# Antibody mutations at the interface with an Alistipes DUF1573 protein

An aspartate on a β-strand is the most distinctive residue of this site, because the starting antibody meets it with both a salt bridge and hydrogen bonds. It belongs to the target, a DUF1573 domain-containing protein from Alistipes, of which the sequence below may be a single domain. The binder is an antibody Fv, made of heavy-chain and light-chain variable domains.

Target sequence: MATANLAALEETVDMESRETDADEVLLFDGGTVDLGELPLGGSREVRVGARNGSDKPVVVVEAYSSCDCTQVTYDRKPVQPGEKVFFTVRFSAEQPGTFFKKIAVRHSASDKPVTFAVQGIVTDE

Starting design: VH: EVQLVESGGGLVQPGGSLKLSCAASGFTFSSSRINWVRQAPGKGLEWVARIGSKGVSYDTYYADSVKDRFTISRDDSKNTAYLQMNNLKTEDTAVYYCARGAMNDNFSFAYWGQGTLVTVSS VL: QTVVTQEPSLTVSPGGTVTLTCGSSTGAITSGNIVNWVQQKPGQAPRGLIGSTTNRLSGTPARFSGSLLGGKAALTLSGVQPEDEAEYYCLLYKIRSWVFGGGTKLTVL

Predicted starting complex, target first:
């Protein structure tokens, strides 16, 4: 029985609103983004916003996911203090069932990435 | 920690109305789907209604047994979900629970409140 | 109208292994379906055990395992403890709705 692998996601989710470090520079608008239900073989795109909460410009260096099914793009221009940057996340529904995909963002103001996630369900038609 | 507390149950006559509340804390409420589930005395669990997260524009769904009589709603500024129950029938007598999924699975039933009793009786 | 069927009752000795099943009137349960398992002890609120058919939820002991078995969802308890005596419900996601099974009363003797 594969108990350890199935439990690993708990560590990152149940305290998502409490995982935000007080020193974090990019402040995402909320917790995990709910994409709802998608048919198998479909895709969905969402914009996810983050605000520069620091007093200096911030540049997003990279944004990536652990899965080819989840593609992330963003504007490379510096994000001024108080401005938002938007990440365009495209999810491709390649397997049925529920999904939860983390995206890591590296930026100029810290060597620690900040994360957000998208979730939902892929249904068999 | 994650808490859900139902309130608003009580004794009501057939044809009457009640409004239940599910007060939530310890999680990002707007990212969660909220379900109402009921249990008649001595019986099993029955799903009643669901309201979606902000990400799915708060869509609502109902069991056939309560459709057109019950309305689920939420106020994210108060971390509270509601179940307005109209035209109550004796078969609506039950303990009413609210439940939510795990943060990584909005389709699960990870967390439950303690329940609130609704009795519909002459 | 989908009916979800569970064994009404099962008995197992402490330390034993038992498998509860969850079947659908509308066809086989597959990896494209979503099944939850919920535990309820007498006089208590329910507690989530398994989400997404196989995923143990937070606080679920490792002796609980969710799977698919012969066109049904299954909950297997390995090394059953006396405190596992409870009623177990499965629920199946269908057409934007949830359908509960009738529940299995597990007796640990």
């Amino acid at each position: 029985m594969a108990t350890a692998n199935l439990a690993a996601l708990e560590e990152t989710v149940d305290m998502e609103s409490r995982e935000t470090d007080a020193d974090e520079v990019l402040l995402f608008d909320g917790g995990t983004v709910d994409l709802g239900e998608l048919p198998l073989g479909g895709s969905r795109e969402v914009r996810v916003g983050a605000r520069n909460g620091s007093d200096k410009p911030v540049v997003v260096v990279e944004a990536y996911s652990s899965c080819d099914c989840t593609q992330v793009t963003y504007d490379r221009k510096p994000v001024q203090p108080g401005e938002k940057v938007f990440f365009t996340v495209r999810f491709s529904a390649e397997q049925p069932g529920t999904f939860f995909k983390k995206i890591a963002v590296r930026h100029s103001a810290s060597d620690k990435p900040v994360t957000f996630a998208v979730q939902g369900i892929v249904t068999d038609e | 920690e994650v808490q859900l507390v139902e309130s608003g149950g009580g004794l009501v006559q057939p044809g009457g109305s009640l409004k239940l509340s599910c007060a939530a804390s310890g999680f990002t409420f707007s990212s969660s789907r909220i379900n109402w589930v009921r249990q008649a005395p001595g019986k099993g669990l029955e799903w009643v209604a669901r309201i979606g997260s902000k990400g799915v524009s708060y869509d609502t769904y109902y069991a056939d047994s309560v459709k057109d009589r019950f309305t689920i709603s939420r106020d994210d500024s108060k971390n509270t979900a509601y179940l307005q129950m109209n035209n109550l029938k004796t078969e609506d007598t039950a303990v009413y629970y609210c439940a939510r999924g795990a943060m990584n699975d909005n389709f699960s039933f990870a967390y439950w409140g303690q329940g609130t009793l609704v009795t519909v009786s002459s | 109208q989908t009916v979800v069927t569970q064994e009404p009752s099962l008995t197992v000795s402490p330390g034993g292994t038992v498998t509860l099943t969850c079947g659908s009137s509308t066809g086989a349960i597959t990896s494209g379906n979503i099944v939850n398992w919920v535990q309820q002890k007498p006089g208590q609120a329910p507690r989530g055990l398994i989400g997404s058919t196989t995923n143990r939820l937070s606080g679920t002991p490792a002796r609980f395992s969710g799977s698919l078995l012969g066109g049904k969802a299954a909950l297997t308890l390995s090394g059953v403890q006396p405190e596992d005596e409870a009623e177990y419900y499965c629920l199946l996601y269908k057409i934007r709705s949830w359908v509960f099974g009738g529940g299995t009363k597990l007796t640990v003797l």

All structures and binding changes here are computational predictions, not laboratory measurements. Residues are numbered sequentially along each chain, without an antibody numbering scheme.

The aspartate, target D34, pairs with heavy-chain R33 and hydrogen-bonds to heavy-chain S53 and N106. The backbone of the antibody's CDR-H3 loop bonds to target Q119, while the light chain reaches target E37, T98 and I121.

## Light-chain Y to L at position 93

Within the binder, the light-chain mutation Y to L at position 93 greatly decreases predicted affinity. Y93, in CDR-L3, lies against target E37 and hydrogen-bonds to it. Leucine has neither the hydroxyl nor the flat ring, which may explain the loss, although the candidate cannot be placed reliably on the target. Tyrosine stays.

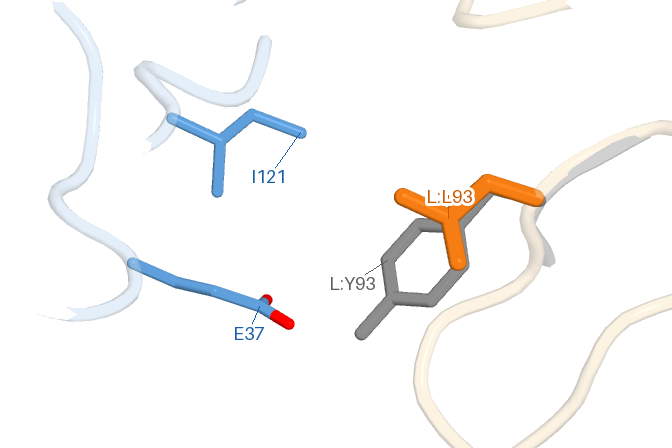
Light-chain Y to L at position 93 is overlaid on the earlier pose near target E37 and I121, with the old side chain gray, the new one orange and target residues blue. Throughout, dashed lines are the polar contacts of just the one model drawn; the discussion ignores those that don't recur across predictions.

## Heavy-chain V to K at position 56 and A to K at position 102

Once heavy-chain V to K at position 56 and A to K at position 102 are made, the binder is predicted to bind more loosely. V56 in CDR-H2 only grazes target D34, L35 and G36, and A102 in CDR-H3 has no consistent partner. The candidate's position is uncertain, so neither lysine can be singled out. Positive charge apparently does not guarantee a gain near acidic residues, and both mutations are dropped.

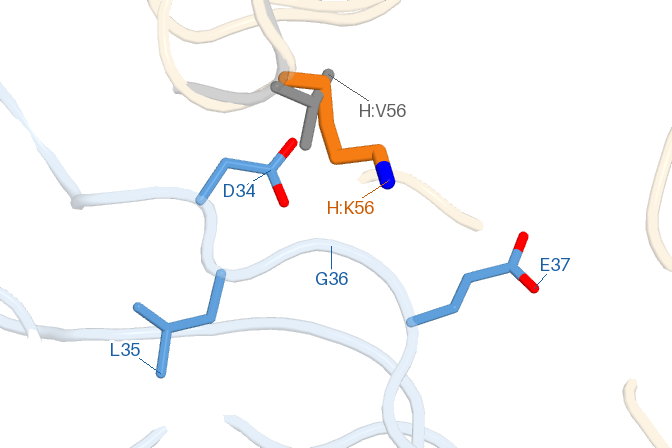
Heavy-chain V to K at position 56 is overlaid on the earlier pose beside target D34, L35, G36 and E37.

## Heavy-chain M to W at position 103 and light-chain S to T at position 52

Judged against the best design so far, the candidate with heavy-chain M to W at position 103 and light-chain S to T at position 52 has a looser predicted hold. M103 in CDR-H3 rests on target D14 and E16 and bonds through its backbone to Q119. S52 in CDR-L2 hydrogen-bonds to target T98. Either larger replacement might crowd its surroundings, but no dependable structure shows this, and neither is kept.

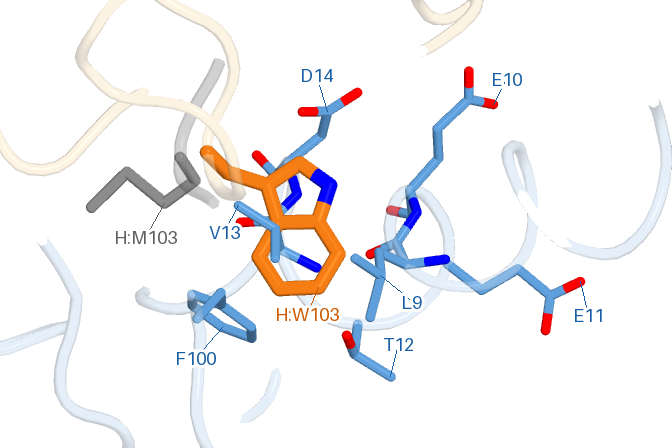
Heavy-chain M to W at position 103 is overlaid on the earlier pose with target L9 through D14 and F100.

## Light-chain S to P at position 52

If the binder undergoes light-chain S to P at position 52, the complex is expected to form far less readily. Proline lacks the hydroxyl that bonds to target T98, and it also constrains the backbone. Either could matter, though the candidate has no convincing placement. Serine is retained.

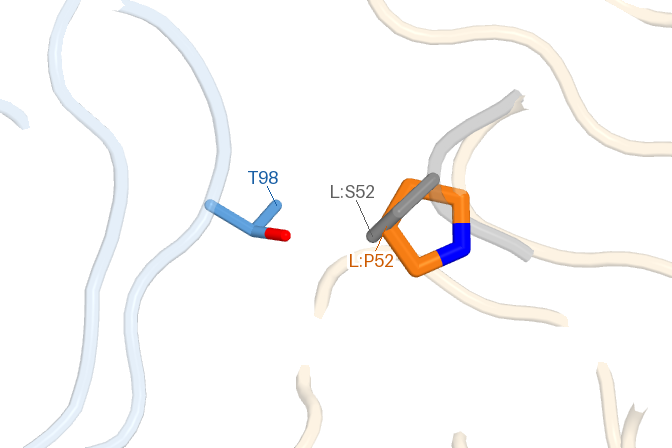
Light-chain S to P at position 52 is overlaid on the earlier pose beside target T98.

## Light-chain I to V at position 34

When light-chain I to V at position 34 is introduced, predicted binding improves. I34 in CDR-L1 contacts target I121, whereas valine, one carbon smaller, touches T98 as well. Light-chain Y93 gains contact with target I121, and heavy-chain F107 trades target E37 for T98. The smaller hydrophobic side chain plausibly lets neighboring loops settle closer to these strands. This candidate becomes the best design so far.

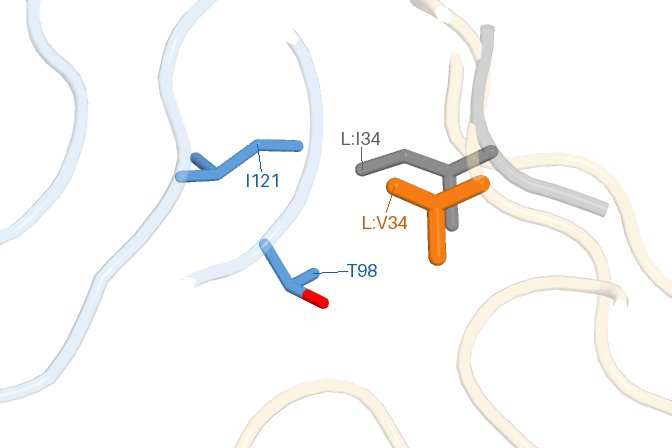
Light-chain I to V at position 34 is shown with target T98 and I121.

## Heavy-chain V to D at position 56 and light-chain Y to F at position 93

Relative to the best design so far, heavy-chain V to D at position 56 with light-chain Y to F at position 93 seems to disfavor the modelled complex strongly. V56 now lies against target D34, where another aspartate could be repelled. Phenylalanine keeps the ring that Y93 sets against target E37 and I121 but lacks its hydrogen-bonding hydroxyl. The two effects cannot be separated, and the candidate's placement is unreliable. Neither mutation is kept.

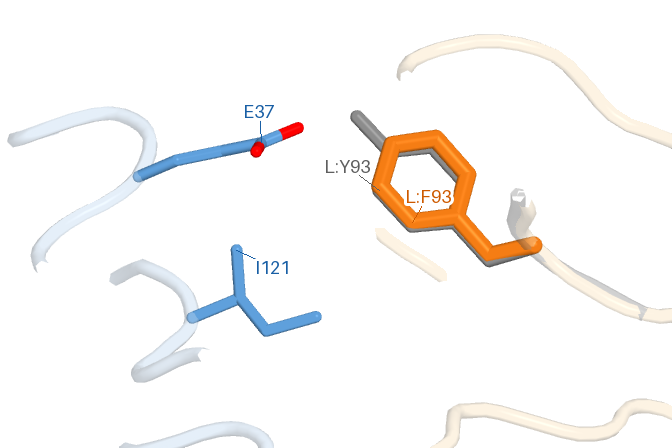
Light-chain Y to F at position 93 is overlaid on the earlier pose near target E37 and I121.

## Heavy-chain M to N at position 103 and light-chain S to H at position 52

Together, heavy-chain M to N at position 103 and light-chain S to H at position 52 sharply decrease predicted affinity. Asparagine shortens a side chain resting on target M15, while histidine puts a ring where serine bonds to target T98. No trustworthy structure reveals the new contacts, and the pair is set aside.

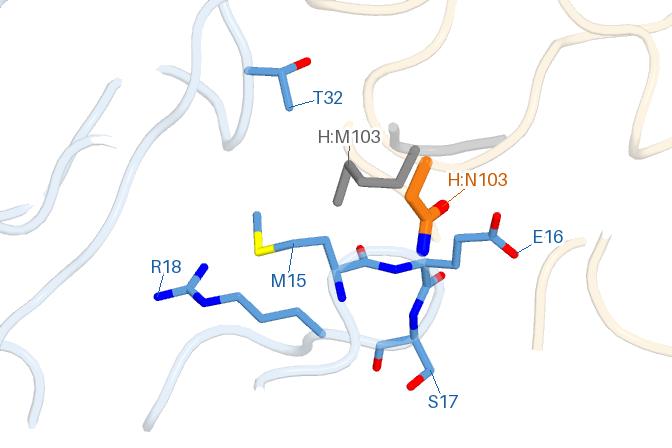
Heavy-chain M to N at position 103 is overlaid on the earlier pose with target M15 through R18 and T32.

## Heavy-chain A to S at position 102

Once heavy-chain A to S at position 102 is made, the binder is expected to bind about as before. Both residues merely brush target E16, so the added hydroxyl appears to find no partner. Alanine stays.

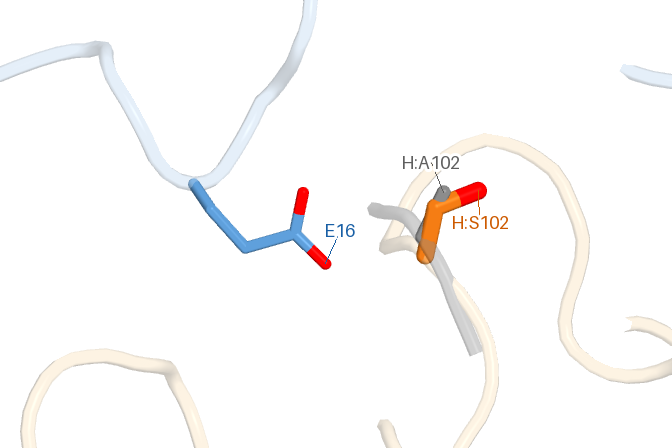
Heavy-chain A to S at position 102 is shown beside target E16.

## Heavy-chain N to H at position 106 and F to N at position 107

Judged against the best design so far, heavy-chain N to H at position 106 with F to N at position 107 gives a much looser predicted hold. In CDR-H3, H106 bonds to target Q119 and touches T32 and D34, but loses the asparagine's hydrogen bond to D34. F107 covers target T98, G120 and I121, whereas N107 reaches only I121.

The binder shifts, and heavy-chain S53 also loses its bond to target D34. New bonds, including that from heavy-chain Y111 to target E16, apparently cannot offset the lost packing and aspartate bonding. Both mutations are discarded.

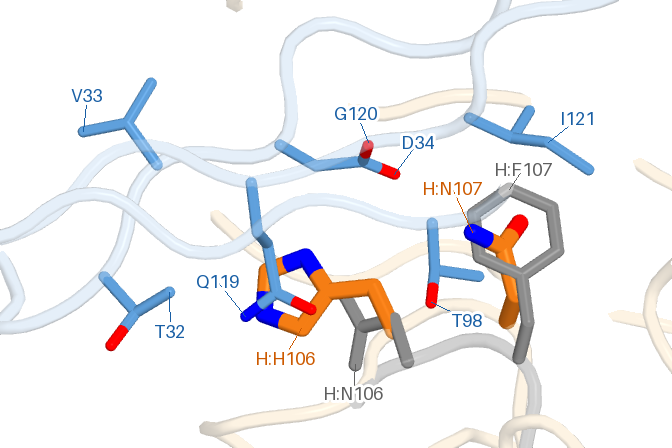
Heavy-chain N to H at position 106 and F to N at position 107 are shown with target T32, D34, T98, Q119 and I121.

## Light-chain S to T at position 31

If the binder undergoes light-chain S to T at position 31, the complex is predicted to form about as readily. This CDR-L1 position only skims target P96 and G97 with either residue, so the extra methyl seems to add little. Serine remains.

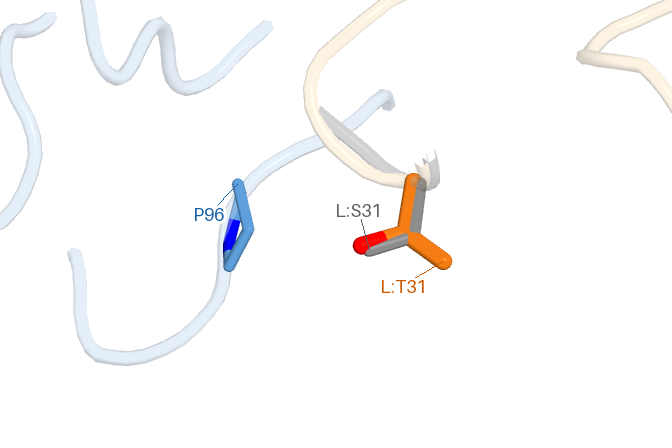
Light-chain S to T at position 31 is shown near target P96, with the old binder overlaid on the new pose.

## Heavy-chain M to H at position 103

When heavy-chain M to H at position 103 is introduced, predicted binding holds steady. Histidine preserves the contact with target M15 and the backbone bond to Q119, and adds packing against E16 and F100. The wider contact brings no evident benefit, and methionine stays.

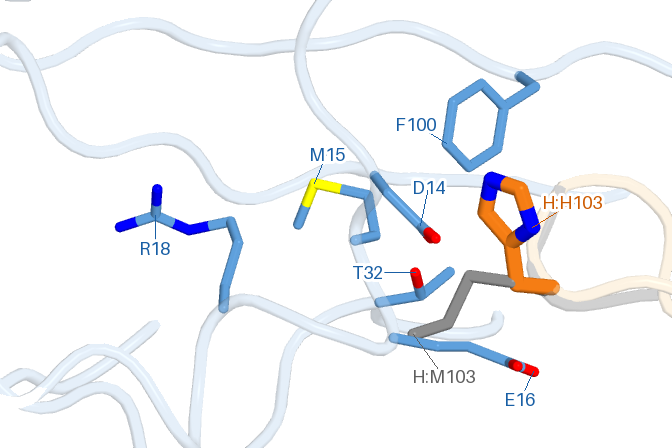
Heavy-chain M to H at position 103 is shown among target D14, M15, E16 and F100.

## Light-chain S to Y at position 52

Relative to the best design so far, light-chain S to Y at position 52 is predicted to disfavor complex formation heavily. Tyrosine has a hydroxyl, but carries it at the end of a large ring, probably too far out to reproduce serine's bond to target T98. The bound arrangement is uncertain, and serine is kept.

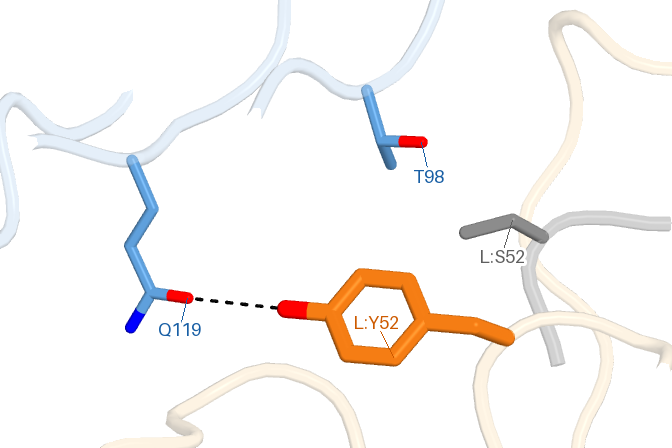
Light-chain S to Y at position 52 is shown with target T98 and Q119.

## Heavy-chain D to N at position 105 and light-chain T to I at position 30

Within the binder, heavy-chain D to N at position 105 with light-chain T to I at position 30 increases predicted affinity. In the best design so far, D105 in CDR-H3 only grazes target T98 and Q119. N105 makes a backbone hydrogen bond to Q119, and heavy-chain S53 gains packing against target D34. In CDR-L1, T30 brushes target D124, while I30 has no lasting contact.

Removing a negative charge may help CDR-H3 settle against an acidic target, but neither mutation is tested alone. Both are carried forward.

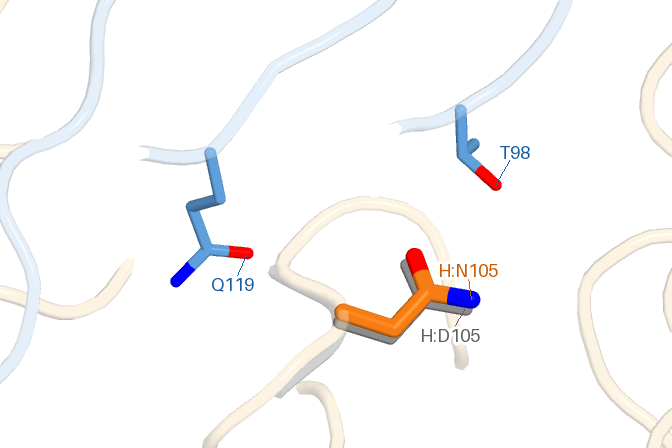
Heavy-chain D to N at position 105 is shown with target T98 and Q119.

## Heavy-chain G to T at position 55

Once heavy-chain G to T at position 55 is made, the binder is predicted to bind more tightly. G55 in CDR-H2 hardly reaches target D34. Threonine lies against target V33, hydrogen-bonds to the backbone of D34, and bonds through its own backbone to R44. Its methyl and hydroxyl seem suited to a strand offering both nonpolar surface and exposed backbone.

Heavy-chain R33, V56 and F107 also gain packing against target D34, L35 and G36, respectively, although F107 leaves T98. Threonine joins the best design so far.

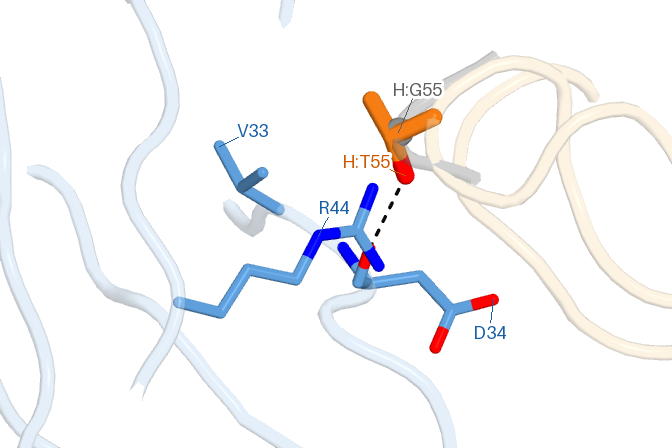
Heavy-chain G to T at position 55 is shown with target V33, D34 and R44.

## Heavy-chain M to N at position 103 and light-chain R to K at position 56

Judged against the best design so far, heavy-chain M to N at position 103 with light-chain R to K at position 56 leaves the predicted hold neither firmer nor looser. M103 now touches target M15, E16 and T32. Asparagine gives up M15 and T32, but bonds to the backbone of E16 and preserves the backbone bond to Q119. Target E16 loses its contact with heavy-chain F27 and its salt bridge to heavy-chain R100. Neither residue at light-chain position 56, in CDR-L2, engages the target steadily.

The pair is not kept. Its tolerance suggests that light-chain H52 drives the loss in the earlier candidate with N103, although the backgrounds differ.

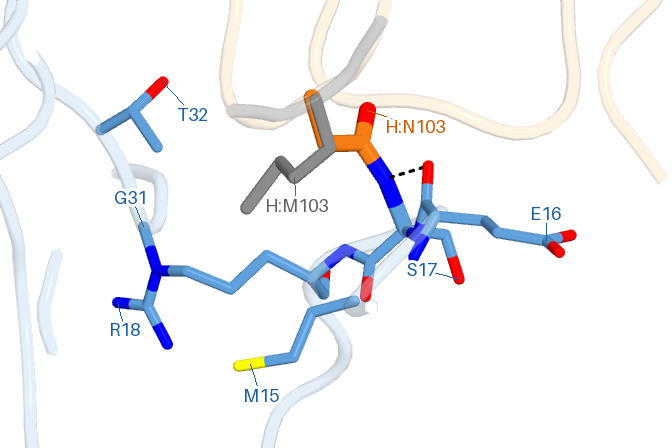
Heavy-chain M to N at position 103 is shown with target M15 through R18, G31 and T32.

## Light-chain S to P at position 52, in the current background

If the best design so far undergoes light-chain S to P at position 52, its complex is expected to form far less readily. This time the contacts can be read: proline scarcely touches target T98, and the hydrogen bond is gone. Target D34 also loses its bond to heavy-chain S53 and its packing with R33, while target E16 parts from heavy-chain F27. The disturbance thus appears to spread across the interface. Serine stays.

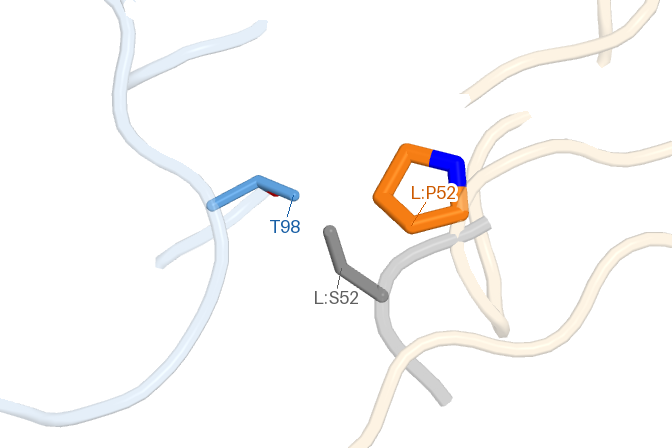
Light-chain S to P at position 52 is shown beside target T98.

## The resulting design

The best design overall combines light-chain I30 and V34 with heavy-chain T55 and N105. It is predicted to bind far better than the starting design, and its interface is modelled with confidence.

Final design: VH: EVQLVESGGGLVQPGGSLKLSCAASGFTFSSSRINWVRQAPGKGLEWVARIGSKTVSYDTYYADSVKDRFTISRDDSKNTAYLQMNNLKTEDTAVYYCARGAMNNNFSFAYWGQGTLVTVSS VL: QTVVTQEPSLTVSPGGTVTLTCGSSTGAIISGNVVNWVQQKPGQAPRGLIGSTTNRLSGTPARFSGSLLGGKAALTLSGVQPEDEAEYYCLLYKIRSWVFGGGTKLTVL

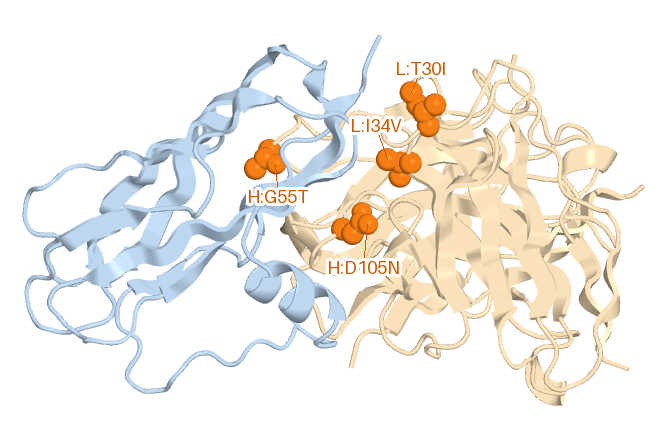
The whole complex shows the target in pale blue and the binder in pale orange, with side chains that differ from the start as orange spheres.

## What this target wants from a binder

The predictions favor a binder that surrounds target D34 with heavy-chain R33, S53 and N106, and bonds to target Q119 through the CDR-H3 backbone. In the final model, heavy-chain R50 and R100 add salt bridges to target E37 and E16. Aromatic side chains appear to suit the area around target I121: phenylalanine at heavy-chain 107, and tyrosine at light-chain 93, which also bonds to target E37.

Small side chains are favored elsewhere, with serine at light-chain 52 bonding to target T98, valine at light-chain 34 packing alongside, and threonine at heavy-chain 55 meeting the aspartate's strand. Neutral asparagine at heavy-chain 105 is favored too, at least together with light-chain I30. Heavy-chain 103 is more permissive, accepting methionine, histidine or asparagine with its backbone bond intact.

The predictions argue most directly against proline or a large ring at light-chain 52, and against leucine at light-chain 93. With less certainty, because the mutations come in pairs, they also discourage a charge at heavy-chain 56 or 102 and the joint replacement of heavy-chain N106 and F107.